Target, a eukaryotic dynein light chain: MLLSPNKSRKMSDRKAVIKNADMSEEMQQDAVDCATQALEKYNIEKDIAAYIKKEFDKKYNPTWHCIVGRNFGSYVTHETRHFIYFYLGQVAILLFKSG

Starting binder, an antibody Fv: VH: QVQLQQSGPELVKPGASVKISCKASGYTFDNYAMSWVKQRPGEGPEWIGRILLIFGKSSSTGKFKDKATLTADKSSNTAYIHLSSLTSEDSAVYFCARPAYPRAFAYWGQGTTLTVSS VL: DIQMTQSPASLSASVGEAVTITCRLSENVDNFFAWYQQKQGKSPQLLVYRSDNLAEGVPSRFSGSGSGTQFSLKINSLQPEDFGTYYCQHSNYSTYTFGGGTKLEIK

Folding the sequences together gives this model.
């Protein structure tokens, strides 16, 4: 688990670092915006992932998948131009379309 | 507490240029796009465009592509709109605005009144 | 381009009444539709996002609804602070389009 609020709750501590992307820059910005908002609303990693996945299904059509955590391995197949892996602070976010 | 603080009102002559600033605080500046909105007296808001701050890339509607240039200084958390070749049609209040919900602007600057007068 | 018609352009109502403001679009759109209140001389303030979700701090007397080509904002039991101008807005992220506004005045 994870993300407990701390007293300062500094938003600058959650700067995005994109590690790998096969995705347009506009969509990458959307993913970061969406994840940042998710982290402001939810503390539990599965709820954060659910928020991001649902927003991307609505905005860019199904079917999106999202994984949120600090330490995980992954092995996925994604549609071309529909993959991003990034950090917000220490939290890793994998978002991709498949299916 | 998210705050967007814009520069003060401007009175300029036709043909001049102006640069309006929007200083952001209370959030991670780079993680959000910043939009600019024009509102003439008695009219509804009109979206000018936005800057994608992760990439430093901007876009604007065709109406504004030759009028407005959107930039930002990430080190000072400040977004800018540069308006050129000013005419009386450019007299308006200009707002910076940031989303907090998908495709909706939850946070707005206080507005900057631009008056273009000979 | 999507054409957006906000109605009525102005509206007079008494404190305690209910009012409804409508935006119609020239084609079907998704539900990323928003409503704003603007007091004279101030910036717009978000009331509703994604058609029917209240923004933080917005009183429950406000509600949004609609889909496709028609979206509405309803204010139940109008209060003195609700008078001002209201704007609808749609976005496909590439563009943002605002309605022409509805001025709500005290009767």
């Amino acid at each position: 688990m994870l993300l407990s609020p701390n007293k300062s709750r500094k938003m600058s501590d959650r700067k995005a670092v994109i590690k790998n992307a096969d995705m347009s820059e506009e969509m990458q910005q959307d993913a970061v915006d969406c994840a940042t908002q998710a982290l402001e609303k939810y503390n539990i990693e599965k709820d954060i992932a659910a928020y991001i996945k649902k927003e991307f299904d609505k905005k860019y059509n199904p079917t999106w998948h999202c994984i949120v955590g600090r330490n995980f391995g992954s092995y996925v197949t994604h549609e071309t131009r529909h993959f991003i892996y990034f950090y917000l602070g220490q939290v890793a976010i994998l978002l991709f379309k498949s299916g | 507490q998210v705050q967007l603080q814009q520069s003060g009102p401007e009175l300029v002559k036709p043909g001049a240029s102006v640069k309006i600033s929007c200083k952001a605080s209370g959030y991670t500046f780079d993680n959000y796009a910043m939009s600019w909105v024009k509102q003439r007296p008695g009219e509804g808001p009109e979206w000018i465009g936005r800057i994608l701050l992760i990439f430093g890339k901007s876009s604007s509607t065709g109406k504004f592509k030759d009028k407005a240039t959107l930039t930002a200084d990430k080190s000072s958390n400040t977004a800018y709109i540069h308006l050129s070749s000013l005419t009386s049609e450019d007299s308006a209040v200009y707002f910076c605005a940031r989303p907090a919900y998908p495709r909706a602007f939850a946070y707005w600057g206080q507005g900057t009144t631009l008056t273009v007068s000979s | 381009d999507i054409q957006m018609t906000q109605s009525p352009a102005s509206l007079s109502a008494s404190v305690g009444e209910a009012v409804t403001i409508t935006c119609r679009l020239s084609e079907n759109v998704d539900n990323f539709f928003a409503w704003y209140q603007q007091k004279q001389g101030k910036s717009p303030q978000l009331l509703v996002y994604r058609s029917d979700n209240l923004a933080e701090g917005v009183p429950s007397r406000f509600s949004g609804s609609g889909s496709g080509t028609q979206f509405s904002l309803k204010i139940n039991s109008l209060q003195p602070e609700d008078f001002g101008t209201y704007y609808c807005q749609h976005s496909n992220y590439s563009t943002y389009t605002f309605g022409g506004g509805t001025k709500l005045e005290i009767k």

The site is largely helical. The antibody's heavy chain (HC) lies along the target helix running from E25 to E40 and reaches toward target A16 and I18 on a strand, while its light chain (LC) sits by target E55, K58 and K59 on another helix. Binder residues always carry HC or LC and are numbered sequentially along each chain, not by an antibody scheme.

Every structure and every effect on binding here is computed, not measured. Each mutant is built on, and compared with, the best design so far, called the reference.

How would binding to the target shift if the binder took on HC P99K?

Result: It would probably strengthen, and this mutant becomes the reference. The proline in CDR-H3 only grazes target D33, whereas lysine forms a salt bridge with target D30. Pairing with this acidic helix face likely outweighs both the nearby positive charge of target K59 and the loss of a hydrogen bond from HC Y32 to target E40.

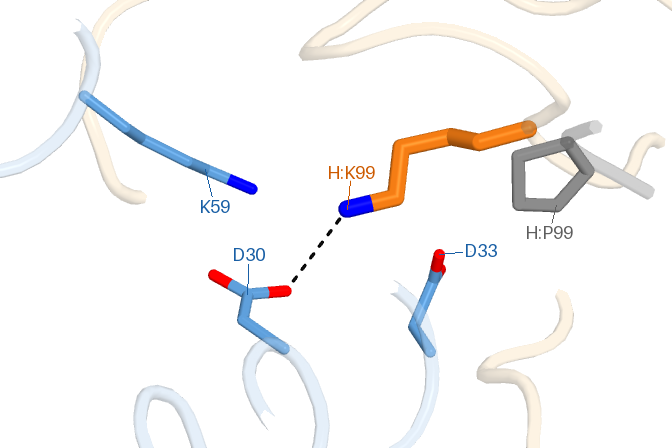
HC P99K beside target D30, D33 and K59, with the old side chain gray, the new one orange and target residues blue. In every panel, a dashed line is a polar contact in that particular model; the text goes by what most predictions agree on, which may be fewer bonds.

Hypothetically, would HC Y27N + T28D make this binder worse at binding the target, or better?

Result: Far worse, by prediction. In CDR-H1, HC T28 hydrogen-bonds to the backbone of target M11 and S12 and rests against S12 and K15. Aspartate keeps none of this, and asparagine loses the tyrosine's faint touch on target S12. The whole pose shifts, perhaps because the loop loses an anchor, and the reference stays.

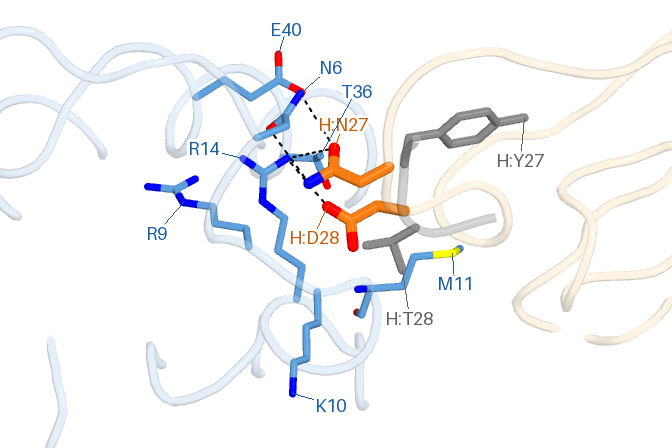
HC Y27N + T28D, with target residues including M11, R14 and T36.

Does HC P102L + LC D30K leave the binder binding better or worse than the reference?

Result: Better in the model, so both mutations carry forward. In CDR-H3, a proline that hardly reaches target E55 gives way to a leucine lying against target K59, whose long hydrocarbon stem suits a nonpolar partner. In CDR-L1, the aspartate has no lasting contact, but lysine hydrogen-bonds to target N61. Either change could supply the gain.

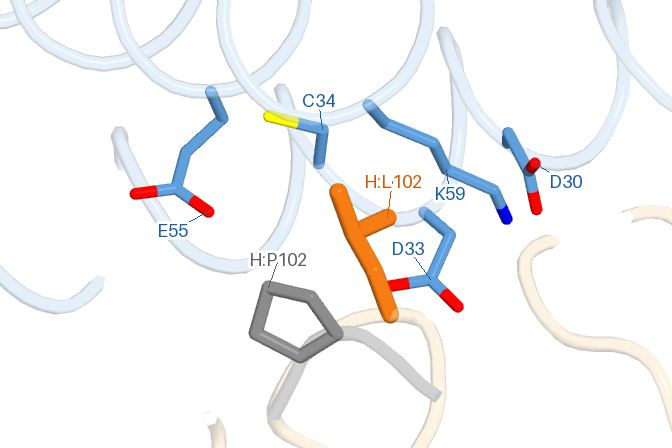
HC P102L among target D30, D33, C34, E55 and K59.

Before HC D30T + L53P + S58A goes on an order sheet, does it hurt binding?

Result: Yes, predicted binding suffers badly, and the mutant is dropped. HC 30 keeps its backbone hydrogen bond to target Q29, and HC 58 makes no stable contact as either residue. The visible loss is in CDR-H2, where proline ends the backbone hydrogen bond from HC 53 to target Q29, though this mutant alone cannot assign blame.

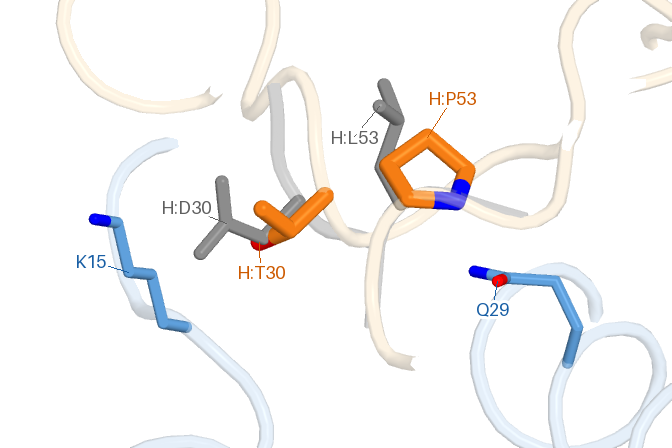
HC D30T + L53P near target K15 and Q29.

What would happen to binding with HC Y27D + K57R + A100G?

Result: It would likely weaken, so the reference stands. Arginine preserves the lysine's salt bridge with target E25, and glycine adds a backbone hydrogen bond to target Q37. However, HC T28 comes away from target K15 and HC Y32 from target Q37. Removing the ring at HC 27, which itself only brushes the target, may unsettle CDR-H1.

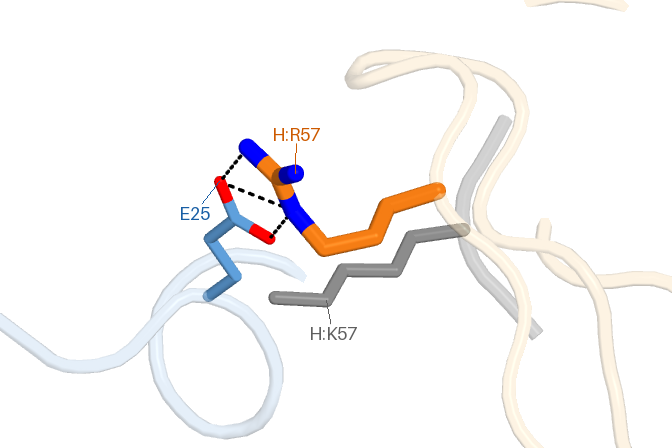
HC K57R beside target E25.

Would HC L52R + LC R50S make this a worse binder or a better one?

Result: Worse, as modelled, and neither mutation is kept. Arginine at HC 52 gains salt bridges with target E25 and E26 but gives up the leucine's packing against E25 and Q29. Serine in CDR-L2 trades a salt bridge with target E55 for a hydrogen bond to K59. HC N31 also loses target V32 and T36, so the new charge pairs come with costs elsewhere.

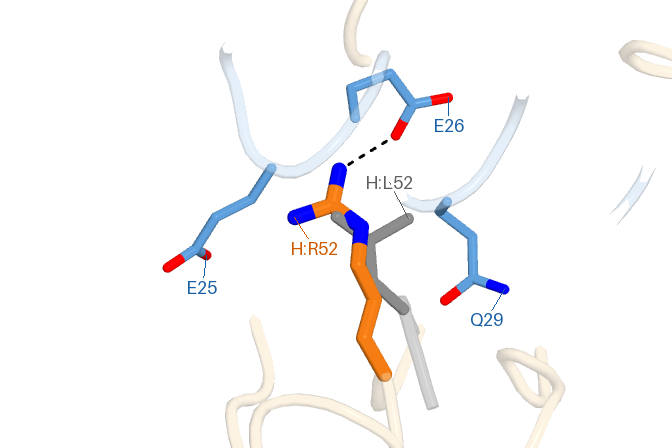
HC L52R with target E25, E26 and Q29.

Compared with the reference, does HC I54K + F55Y + K99R bind better or worse?

Result: Much worse, the model predicts, and it is set aside. HC I54 nestles against target I18, Q29 and V32, a largely nonpolar patch. Lysine abandons it for target A16 and ends up near the like-charged K15, a plausible cause of the drop. Tyrosine gains a hydrogen bond to target Q28 but loses I18, and arginine adds a salt bridge with target E26. Those polar gains do not rescue the combination.

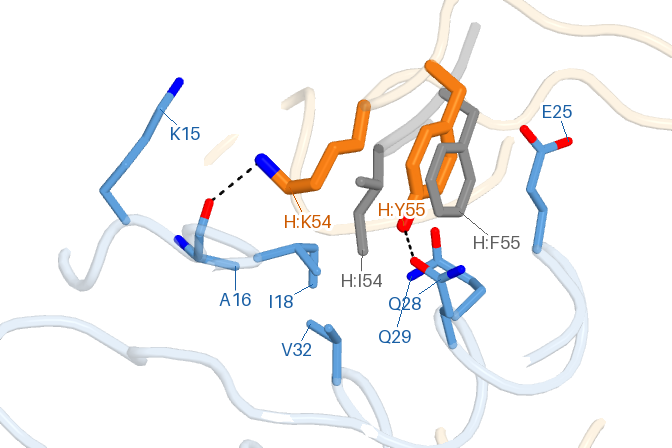
HC I54K + F55Y, with target residues including K15, A16, I18, Q28 and V32.

Is there any harm to binding in HC I54L + Y101Q?

Result: No, it is predicted to be essentially neutral, and the reference is unchanged. Leucine, as large and as nonpolar as isoleucine, keeps the same contacts with target I18, Q29 and V32. HC 101 only skims the target as tyrosine or glutamine, so little seems at stake there.

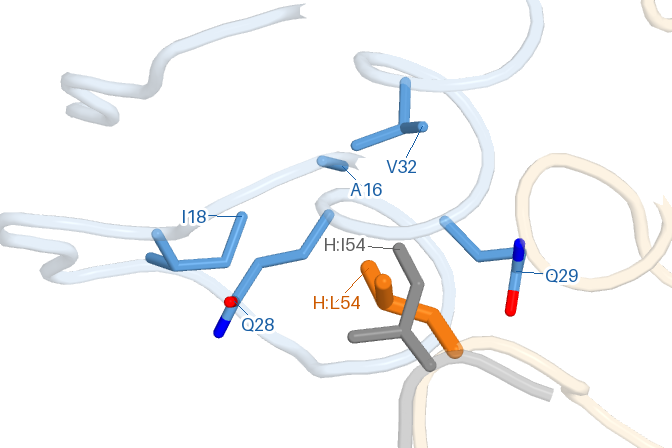
HC I54L against target A16, I18, Q28, Q29 and V32.

How would binding shift with HC L53P alone?

Result: It would probably weaken, so leucine stays. Proline has no backbone NH to donate and restricts the loop's shape, which may explain why the hydrogen bond to target Q29 disappears. The drop is smaller than when HC D30T and S58A accompany it.

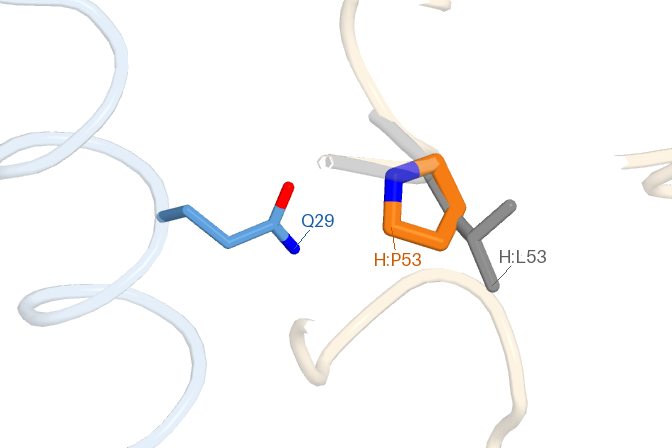
HC L53P next to target Q29.

In principle, would HC I54E + L102F make binding worse or better?

Result: Far worse by prediction, and the mutant is discarded. The model cannot place this binder reliably, so its new contacts are unknown. Glutamate would put a charge where isoleucine meets target I18 and V32, and phenylalanine might crowd the spot where leucine meets target K59, but both explanations are conjecture.

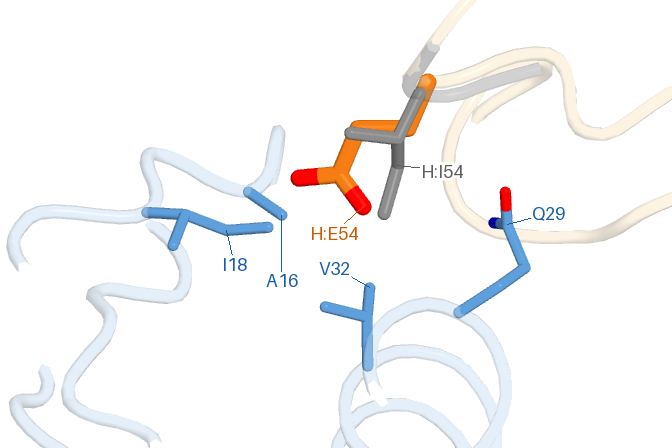
HC I54E, laid onto the earlier design's pose, with target A16, I18, Q29 and V32.

Does HC K57N + L102K leave binding better or worse than in the reference?

Result: Worse in the calculation, so the reference holds. Asparagine reduces the salt bridge with target E25 to a hydrogen bond. Lysine at HC 102 loses the leucine's packing on target K59, possibly through charge repulsion, and scarcely reaches target E55. LC F32 also parts from target K58.

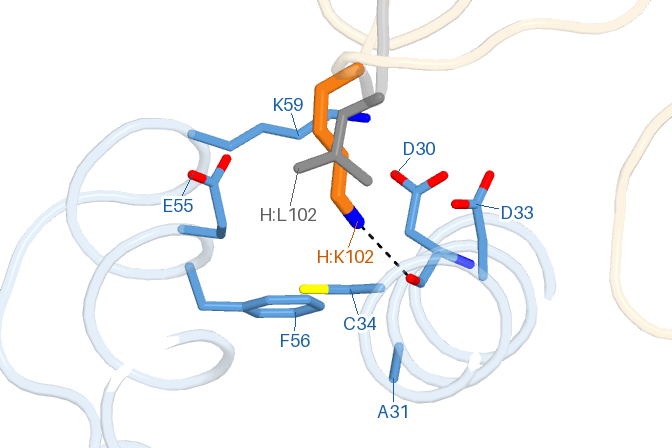
HC L102K, with target residues including D30, D33, E55 and K59.

Before anyone orders HC D30T alone, does it hurt binding?

Result: No, modelled binding is about equal, and the mutation is not adopted. This position hydrogen-bonds to target Q29 through its backbone, which threonine supplies as well as aspartate does. HC D30T by itself therefore does not explain the earlier large drop with HC L53P and S58A.

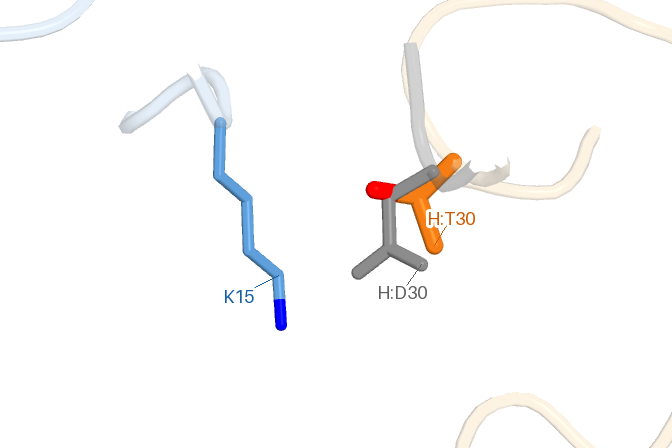
HC D30T near target K15.

How would binding respond to HC T28Q + L53S?

Result: It would likely weaken, and the reference remains. Serine, unlike proline, keeps the backbone hydrogen bond to target Q29. Glutamine still rests on target K15 but loses the threonine's hydrogen bonds to the M11 and S12 backbone. A short hydroxyl side chain may fit there best, although the serine could also contribute to the loss.

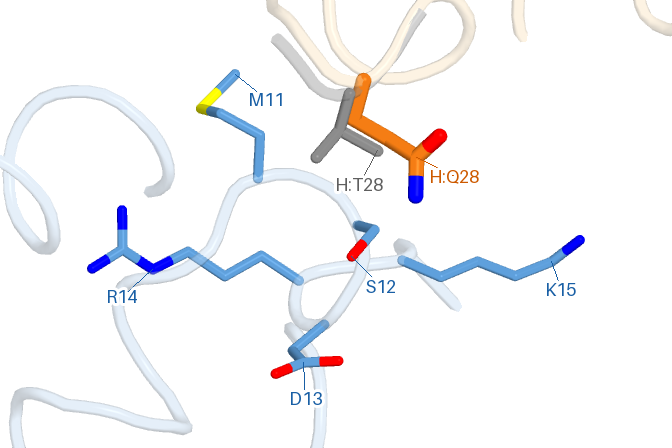
HC T28Q alongside target M11, S12, D13, R14 and K15.

Hypothetically, would HC I54L + K57R + LC Y93S make the binder worse or better?

Result: Better, as predicted, and this mutant becomes the reference. Leucine retains target I18, Q29 and V32, and arginine retains the salt bridge with target E25. In CDR-L3, serine gives up the tyrosine's packing on target Y60 and only brushes E26. HC T28 and N31 also lose contacts with target K15 and A16, respectively. The contacts do not explain the gain, and none of these mutations is tested alone.

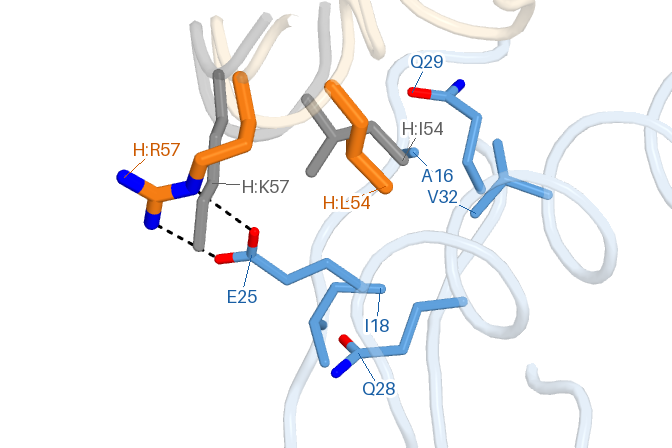
HC I54L + K57R, with target residues including I18, E25, Q29 and V32.

Is binding better or worse than the reference with HC L54G + LC S93L?

Result: Far worse in the model, so both mutations are dropped. Glycine keeps the backbone hydrogen bond to target Q29 but has no side chain to cover I18 and V32. Leucine at LC 93 restores packing on target Y60. The vacated nonpolar patch is the likelier cause, in line with the lysine and glutamate mutants at HC 54.

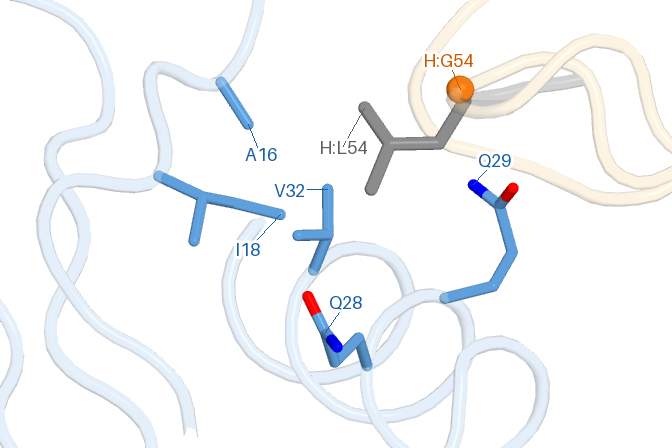
HC L54G facing target A16, I18, Q28, Q29 and V32.

Before HC D30N + N31M goes on an order sheet, does it hurt binding?

Result: Yes, predicted binding suffers greatly, and the reference is kept. HC 30 again holds its backbone bond to target Q29. Methionine at HC 31 spreads across target R14, K15, A16, V32, T36 and L88, but loses the asparagine's hydrogen bonds to T36 and the R14 backbone. Broader packing appears a poor exchange for those polar links, though the paired mutation leaves this uncertain.

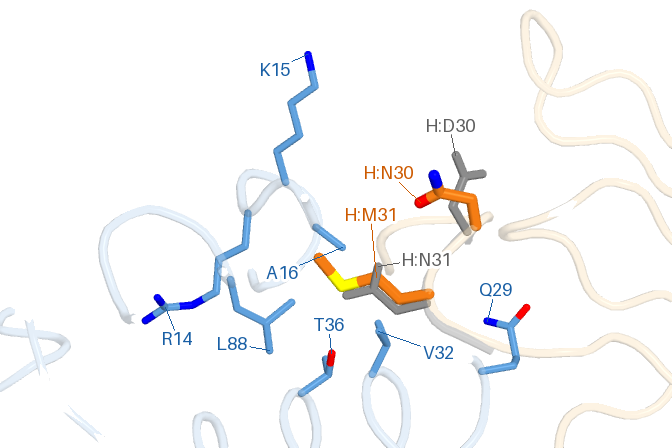
HC D30N + N31M, with target residues including R14, Q29, T36 and L88.

The best design overall carries HC I54L + K57R + P99K + P102L and LC D30K + Y93S. It is predicted to bind far better than the starting antibody, with a confidently modelled interface.

Its sequence: VH: QVQLQQSGPELVKPGASVKISCKASGYTFDNYAMSWVKQRPGEGPEWIGRILLLFGRSSSTGKFKDKATLTADKSSNTAYIHLSSLTSEDSAVYFCARKAYLRAFAYWGQGTTLTVSS VL: DIQMTQSPASLSASVGEAVTITCRLSENVKNFFAWYQQKQGKSPQLLVYRSDNLAEGVPSRFSGSGSGTQFSLKINSLQPEDFGTYYCQHSNSSTYTFGGGTKLEIK

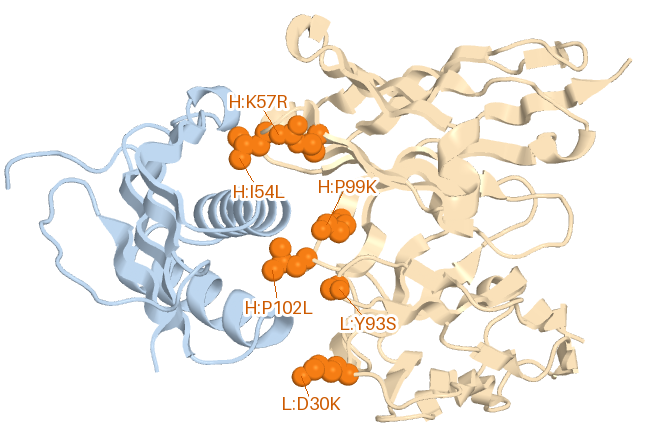
The whole final complex, with the target pale blue, the binder pale orange and side chains that differ from the start as orange spheres.

What does this target want? The predictions favor a binder that holds the helix around target Q29 with backbone hydrogen bonds from HC 30, 31, 53 and 54. They favor leucine or isoleucine at HC 54 to cover target I18 and V32, and asparagine at HC 31 to bond with target T36 and the R14 backbone. HC Y32, L52 and F55 add packing along that helix.

They also favor positive side chains facing the target's acids: HC K99 at D30, the one gain traced to a single mutation, lysine or arginine at HC 57 for E25, HC R50 at E26 and LC R50 at E55. Around target K58 and K59, the favored design packs with HC L102 and LC F32, while LC K30 reaches target N61.

The predictions argue against proline at HC 53 and, less directly because the mutations come in groups, against a charge or glycine at HC 54, methionine at HC 31, lysine at HC 102 and replacing HC Y27 or T28. Extra salt bridges or broader packing do not reliably improve predicted binding when existing contacts are lost in exchange.